A proline in a short loop between two strands marks this binding site, with small nonpolar residues beside it and acidic side chains all around. It belongs to a nitrile hydratase alpha/thiocyanate hydrolase gamma domain-containing protein from Methanomicrobiaceae, and the binder is an antibody Fv. All structures and binding outcomes here are computed predictions, with no laboratory measurement behind them.

Target sequence: MTDQKYQSGMMKTVEAILDDARNRSMENLERDLTGLGFVQIGADPAAVAMEHRGEELYLEMELDDAGVVHSYILIPFEEKKQKQERFRW

Starting Fv: VH: QVQLVQSGAEVKKPGASVKVSCKASGYTSDFAFAHWVRQAPGQGLEWMGRIDLLLGVTKYAPRLQDRVTMTRDTSTSTVYMELSSLRSEDTAVYYCARQDNRKTEDGKLPFYWGQGTTVTVSS VL: DVVMTQSPLSLPVTLGQPASISCKSSQSLLYRDGDTYLNWFQQRPGQSPRRLIYKVSNRDSGVPDRFSGSGSGTDFTLKISRVEAEDVGVYYCMQLAKFRSTFGQGTRLEIK

In silico complex, binder last:
Amino acid sequence: MTDQKYQSGMMKTVEAILDDARNRSMENLERDLTGLGFVQIGADPAAVAMEHRGEELYLEMELDDAGVVHSYILIPFEEKKQKQERFRW
Amino acid sequence: QVQLVQSGAEVKKPGASVKVSCKASGYTSDFAFAHWVRQAPGQGLEWMGRIDLLLGVTKYAPRLQDRVTMTRDTSTSTVYMELSSLRSEDTAVYYCARQDNRKTEDGKLPFYWGQGTTVTVSS
Amino acid sequence: DVVMTQSPLSLPVTLGQPASISCKSSQSLLYRDGDTYLNWFQQRPGQSPRRLIYKVSNRDSGVPDRFSGSGSGTDFTLKISRVEAEDVGVYYCMQLAKFRSTFGQGTRLEIK
């Protein structure tokens, strides 16, 4: 998913969960992610963003019309800061 | 404190395309959508679609999905809406709007509008 | 698609009197996070829209407290406690509870 020099065990765990997400409700996914230490930082019916402050990871998930995750981005806070500078919205 | 500044008015012939830009200035959220909304003369607001500013994922109104494309430029804080195969009924003011999805420190969820771009389609 | 139906579509009001605008949705706007994603916008003549209320009842910064929103599920109301001349314009409800947003038809408020 990302081409980084280092990828944490937490990132691998979350990617495994999300790669299997097409058969899971958003409620169940959010519960599992919260159990791993992610905290929701905002919500929209079509998109959910969460952060893991201990692991310094940002997760944003986009939902399809059925309310199932169909794409996501999981990146370290440092990579998010670089992307934010480019967007500056 | 965010300002959305749109590109200038356009006059087009039927069958052409138009691309309207919307540039944001000031501090902005890292979790946000840009919406496009149009308003034909004397009519109400019509939602055209939106784009997630980080992921780039789009959702379009079904009536327009075959003709509308929304994009963002990561380096210039600019979003674009392109409408193809223009018809006279596409004559409207086109607005961009920004929906911030992360609360500010004072607990607010900001929502900003651009000034509008008039697009006239006539033969 | 969620259909948003406003009433009345035209609302003449005497200065200083209250005004009430109804917005009804074809589906519940309650999202699973416990929030209801219904906004109200004002568009004064010749201007861009301005958001007044978000999530049913939360007033935006700079919006006078004579504006209030209420409702739940599918039934929502925008109230103006004492209409002023500057309140002339068209008022729209908008749902953001589904993947594709929709507006009501608008309610044109006039001073009679």
């Amino acid at each position: 998913m990302t081409d980084q020099k280092y990828q944490s065990g937490m990132m691998k765990t979350v990617e495994a969960i999300l790669d299997d997400a097409r058969n899971r409700s958003m409620e169940n996914l959010e519960r599992d992610l919260t159990g791993l230490g992610f905290v929701q930082i905002g919500a929209d019916p079509a998109a959910v963003a969460m952060e893991h402050r201990g692991e310094e990871l940002y997760l944003e998930m986009e939902l399809d019309d059925a309310g199932v995750v169909h794409s996501y981005i999981l990146i370290p806070f440092e990579e998010k800061k670089q992307k934010q500078e480019r967007f500056r919205w | 404190q965010v300002q959305l500044v749109q590109s200038g008015a356009e006059v087009k012939k039927p069958g052409a395309s138009v691309k309207v830009s919307c540039k944001a200035s000031g501090y902005t959220s890292d979790f946000a959508f840009a919406h496009w909304v149009r308003q034909a003369p004397g009519q109400g607001l019509e939602w055209m679609g939106r784009i997630d500013l980080l992921l780039g994922v789009t959702k379009y109104a079904p009536r327009l999905q075959d003709r509308v494309t929304m994009t963002r430029d990561t380096s210039t804080s600019t979003v674009y809406m392109e409408l193809s195969s223009l018809r006279s009924e596409d004559t409207a003011v086109y607005y961009c709007a920004r929906q911030d999805n992360r609360k500010t420190e004072d607990g607010k969820l900001p929502f900003y509008w651009g000034q509008g771009t008039t697009v006239t389609v006539s033969s | 698609d969620v259909v948003m139906t406003q009433s009345p579509l035209s609302l003449p009001v005497t200065l200083g009197q209250p005004a009430s605008i109804s917005c009804k949705s074809s589906q519940s706007l309650l999202y699973r996070d416990g929030d209801t994603y219904l906004n109200w916008f004002q568009q004064r003549p010749g201007q861009s829209p301005r958001r007044l209320i978000y999530k049913v009842s939360n007033r935006d910064s700079g919006v006078p407290d004579r504006f209030s929103g209420s409702g739940s599920g599918t039934d929502f109301t925008l109230k103006i406690s004492r209409v002023e001349a500057e309140d002339v314009g068209v008022y729209y409800c908008m749902q953001l509870a589904k993947f594709r947003s929709t507006f009501g038809q608008g309610t044109r408020l006039e001073i009679k």

Numbering runs sequentially along each chain rather than following an antibody scheme. Binder residues are labelled heavy-chain or light-chain, and all others belong to the target. Each variant is built on and compared with the template, the best design so far.

Heavy-chain N101L, in CDR-H3, is predicted to stabilize the complex greatly. The asparagine only grazes target residues I41 to D44, whereas leucine settles against D44, which suggests that a nonpolar side chain of this size fits better. Elsewhere, heavy-chain F33 gains contact with A46, while heavy-chain R50 loses its salt bridge to E62. This variant becomes the template.

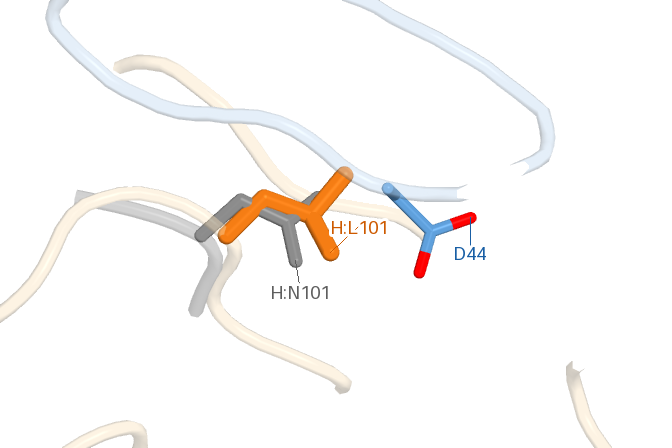
Heavy-chain N101L beside D44, with the old side chain gray, the new one orange and the target blue. Throughout, dashed lines are the polar contacts of just the one model drawn; the text follows the consensus of the predictions, so the two can differ.

Heavy-chain L53V with light-chain Y31M leaves predicted binding about the same. The shorter valine in CDR-H2 loses F87 and W89, methionine in CDR-L1 takes over the tyrosine's contact with P45, and the pose shifts. Neither original side chain seems essential, and the template stays.

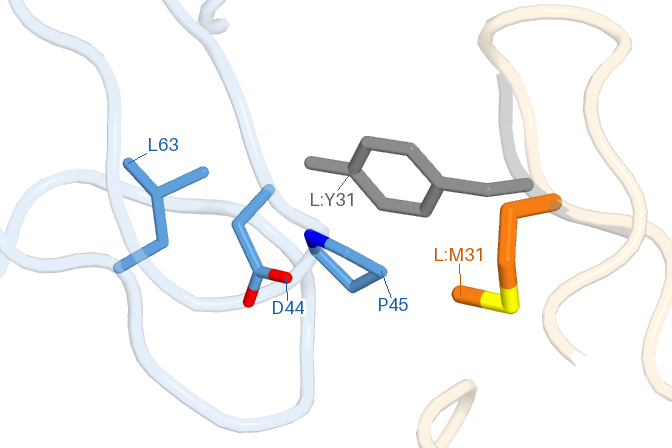
Light-chain Y31M with target D44, P45 and L63.

With heavy-chain S29F and light-chain F99T, predicted binding is stronger. In CDR-H1, where serine has no lasting contact, the phenylalanine's backbone hydrogen-bonds to Q84. In CDR-L3, threonine trades L63 for A46 and adds a hydrogen bond to D65. A small hydroxyl group may suit this acidic loop, though either mutation could be responsible. Both enter the template.

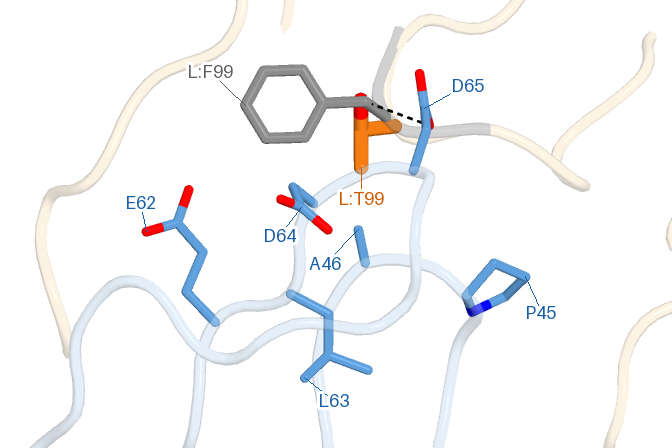
Light-chain F99T near target A46, L63, D64 and D65.

Pairing heavy-chain V57W with light-chain Y37T makes little difference to predicted binding. Valine in CDR-H2 meets only E62, while tryptophan also covers E60, M61 and Y72. Threonine in CDR-L1 gives up the tyrosine's contact with P45. Gain and loss may cancel, and neither mutation is kept.

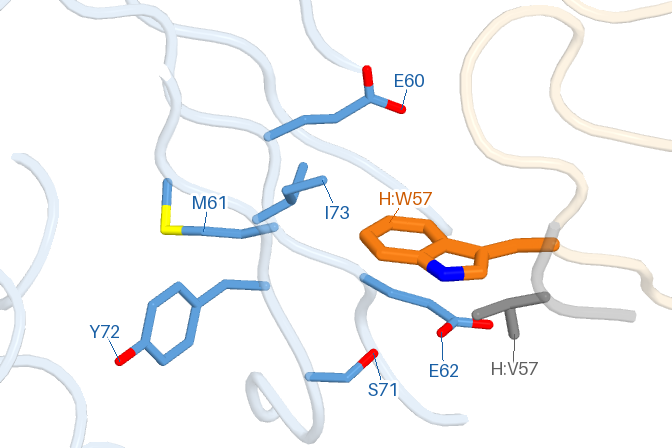
Heavy-chain V57W with target E60, M61, E62 and Y72.

Heavy-chain L54E and light-chain Y37L together are predicted to destabilize the complex severely. In the template, the CDR-H2 leucine rests on Y58 and the tyrosine on P45, but the variant cannot be placed reliably on the target. Repulsion between the new glutamate and nearby E60 is one possible, unconfirmed cause.

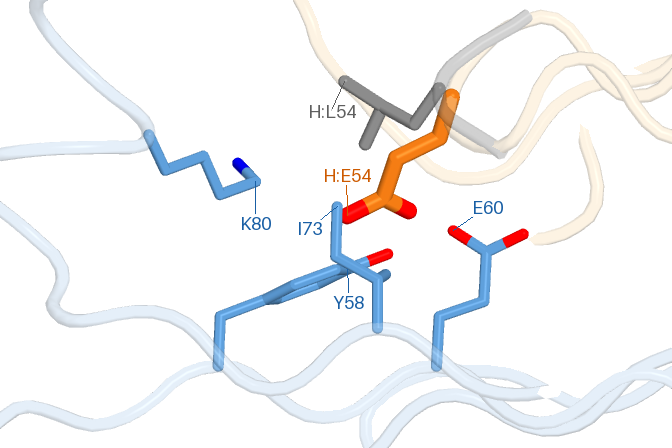
Heavy-chain L54E, superimposed on the template's pose, near target Y58, E60, I73 and K80.

Predicted binding holds steady with heavy-chain R50K. Arginine at this CDR-H2 position just brushes A46, and lysine lies equally lightly against D44 and A46. The charge is conserved, and a new salt bridge from heavy-chain K59 to E62 brings no evident benefit, so arginine stays.

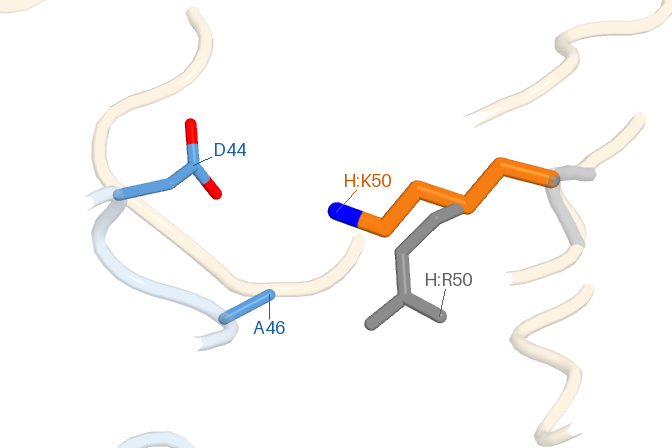
Heavy-chain R50K beside target D44 and A46.

The variant carrying heavy-chain Y27F and F33E, both in CDR-H1, has far weaker predicted binding. The first position stays in faint contact with F87. At the second, a ring lying against A46 and A47 gives way to a carboxylate close to D44. Lost packing and charge repulsion are the likely costs.

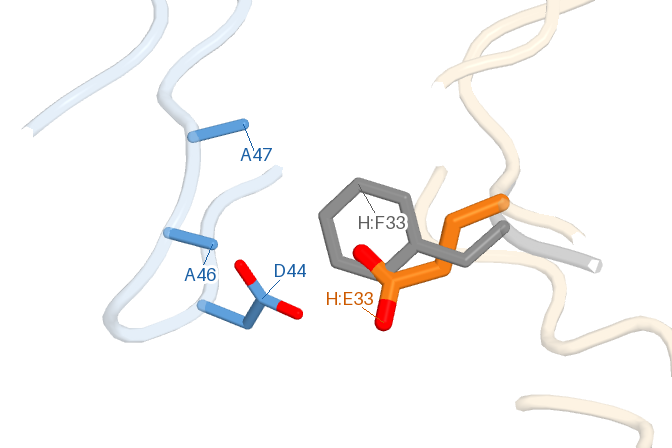
Heavy-chain F33E with target D44, A46 and A47.

Heavy-chain F33D alone is predicted to destabilize the complex sharply. The ring covering A46 and A47 is gone, and no dependable binding arrangement emerges. This mutation isolates the position and supports the inference that an acid is a poor replacement so near D44.

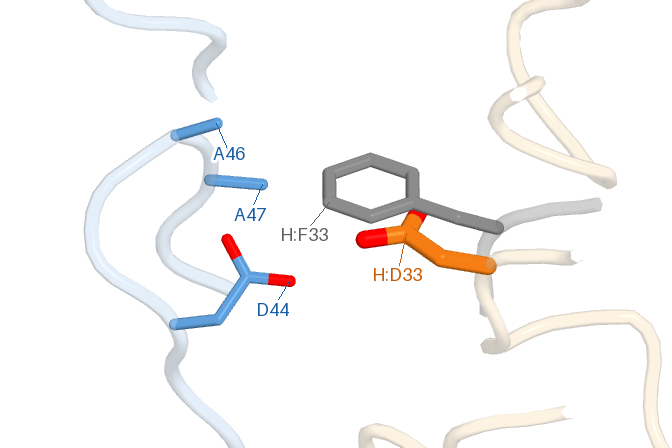
Heavy-chain F33D with target D44, A46 and A47.

Heavy-chain Y27N has no appreciable effect on predicted binding. Tyrosine merely skims F87 and asparagine finds no regular partner, so this position appears peripheral. The template is unchanged.

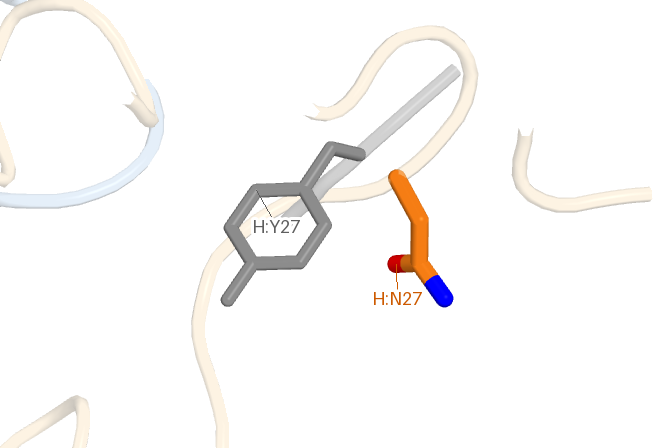
Heavy-chain Y27N, with no target residue near enough to show.

With heavy-chain D52L in CDR-H2, predicted binding stays level. Leucine removes a negative charge near E60 and lies against both A47 and E60. That looks favorable, so the contacts do not explain the lack of gain. The aspartate is retained.

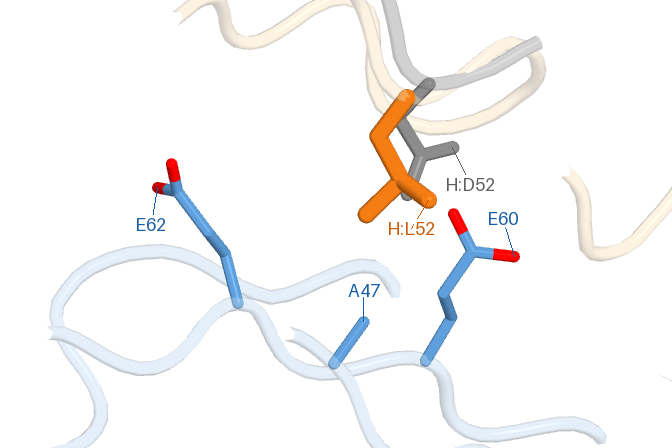
Heavy-chain D52L among target A47, E60 and E62.

Combining heavy-chain T28V and F31Y in CDR-H1 weakens predicted binding. Valine meets Q84, replacing the threonine's glancing contact with R88. Tyrosine keeps the phenylalanine's partners, G42, A47, V48, A49 and E60, and adds hydrogen bonds to the backbone of G42 and A47. Burying a hydroxyl may cost more than those bonds repay, although the valine could also contribute.

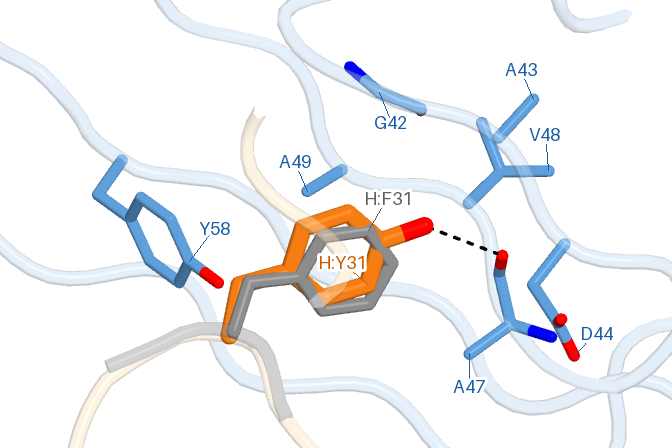
Heavy-chain F31Y against target G42, A47, V48 and A49.

Heavy-chain F31M by itself is predicted to destabilize the complex. Methionine reaches everything the phenylalanine does, and A43 as well. A flat, rigid ring probably matches these small strand residues better than a flexible chain: having the same neighbors need not mean fitting them equally well.

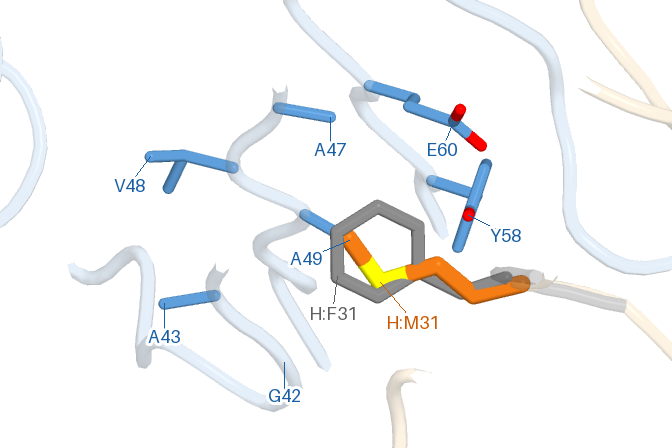
Heavy-chain F31M with target G42, A43, A47, V48, A49 and E60.

For heavy-chain L55F plus L101F, predicted binding is much weaker. The CDR-H2 phenylalanine keeps the leucine's contacts with E60, Y72 and I73 and adds S71, while the CDR-H3 phenylalanine still meets D44. These contacts do not account for the drop, though one or both rings may be too bulky.

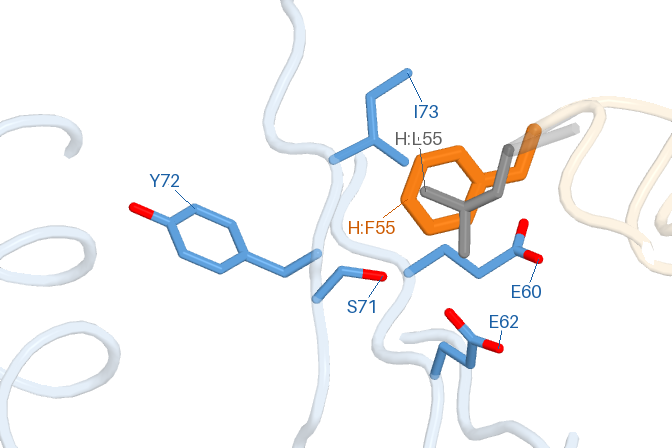
Heavy-chain L55F beside target E60, S71, Y72 and I73.

Heavy-chain F31A and L55I are jointly predicted to destabilize the complex. Alanine leaves the patch around A47 and V48, making only a hydrogen bond from its backbone to Y58. Isoleucine preserves the leucine's contacts and adds E62 and S71, so the missing ring is the more plausible cause.

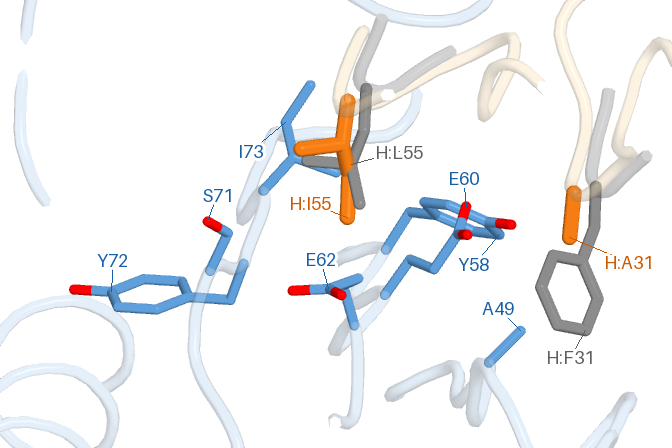
Heavy-chain F31A and L55I near target A49, Y58, E60, Y72 and I73.

Predicted binding is weaker with heavy-chain F33N and Q99L. Asparagine abandons A46 and A47 and hardly reaches D44, while leucine in CDR-H3 cannot make the glutamine's hydrogen bond to D44. The loss is milder than when an acid replaces the same ring, consistent with charge adding to a packing penalty.

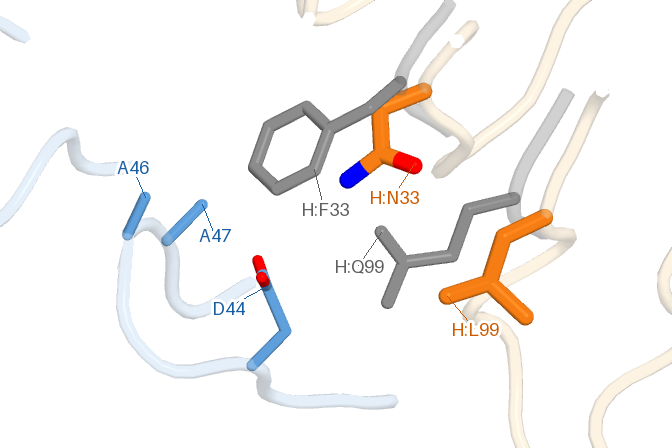
Heavy-chain F33N and Q99L around target D44, A46 and A47.

Heavy-chain D30W with light-chain Y31F is predicted to destabilize the complex. Tryptophan in CDR-H1 exchanges the aspartate's salt bridge to K80 for contacts with K83, Q84 and R86, and heavy-chain F29 loses its hydrogen bond to Q84. The light-chain ring stays on P45. The added surface apparently fails to make up for the lost polar pairings.

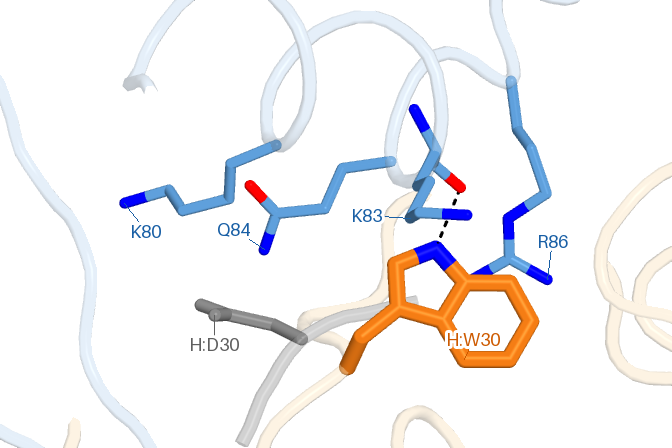
Heavy-chain D30W with target K80, K83, Q84 and R86.

Introducing heavy-chain R102N and light-chain R32Y gives weaker predicted binding. Asparagine in CDR-H3 loses the salt bridge to E51 and most contact with I41. Tyrosine in CDR-L1 lies against M26 and E27 and hydrogen-bonds to E30, but the arginine's salt bridges to those glutamates are gone. Positive charge probably matters at one or both positions.

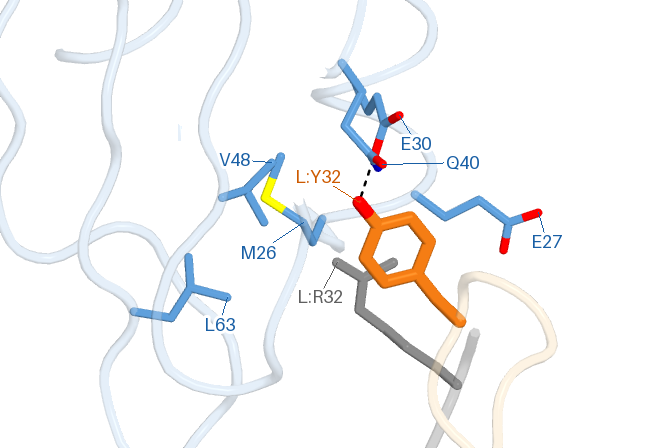
Light-chain R32Y beside target M26, E27 and E30.

The best design overall carries heavy-chain S29F and N101L with light-chain F99T. Its interface is modelled with confidence, and its predicted binding is far stronger than that of the starting Fv.

Final Fv: VH: QVQLVQSGAEVKKPGASVKVSCKASGYTFDFAFAHWVRQAPGQGLEWMGRIDLLLGVTKYAPRLQDRVTMTRDTSTSTVYMELSSLRSEDTAVYYCARQDLRKTEDGKLPFYWGQGTTVTVSS VL: DVVMTQSPLSLPVTLGQPASISCKSSQSLLYRDGDTYLNWFQQRPGQSPRRLIYKVSNRDSGVPDRFSGSGSGTDFTLKISRVEAEDVGVYYCMQLAKTRSTFGQGTRLEIK

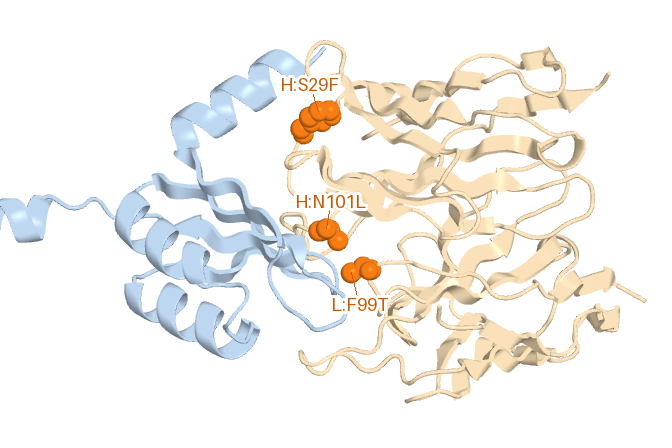
The whole final complex, with the target pale blue, the binder pale orange and side chains that differ from the start as orange spheres.

Against this target, the predictions favor a closely fitted nonpolar center: phenylalanine at heavy-chain 31 over G42 and A47 to A49, phenylalanine at heavy-chain 33 over A46 and A47, and leucine at heavy-chain 101 against D44. Single mutations support each of these choices.

Paired mutations suggest, less directly, leucines at heavy-chain 54 and 55, and phenylalanine at heavy-chain 29 together with threonine at light-chain 99 beside D65. They also favor complementary charges around the center, with heavy-chain D30 facing K80, heavy-chain R102 facing E51, and light-chain R32 facing E27 and E30. Heavy-chain positions 27, 50 and 52 appear more tolerant.

The predictions argue against acids at heavy-chain 33 and possibly 54, against replacing the ring at heavy-chain 31, and against enlarging heavy-chain L55 and L101 together. They also discourage giving up a salt bridge for a larger contact surface.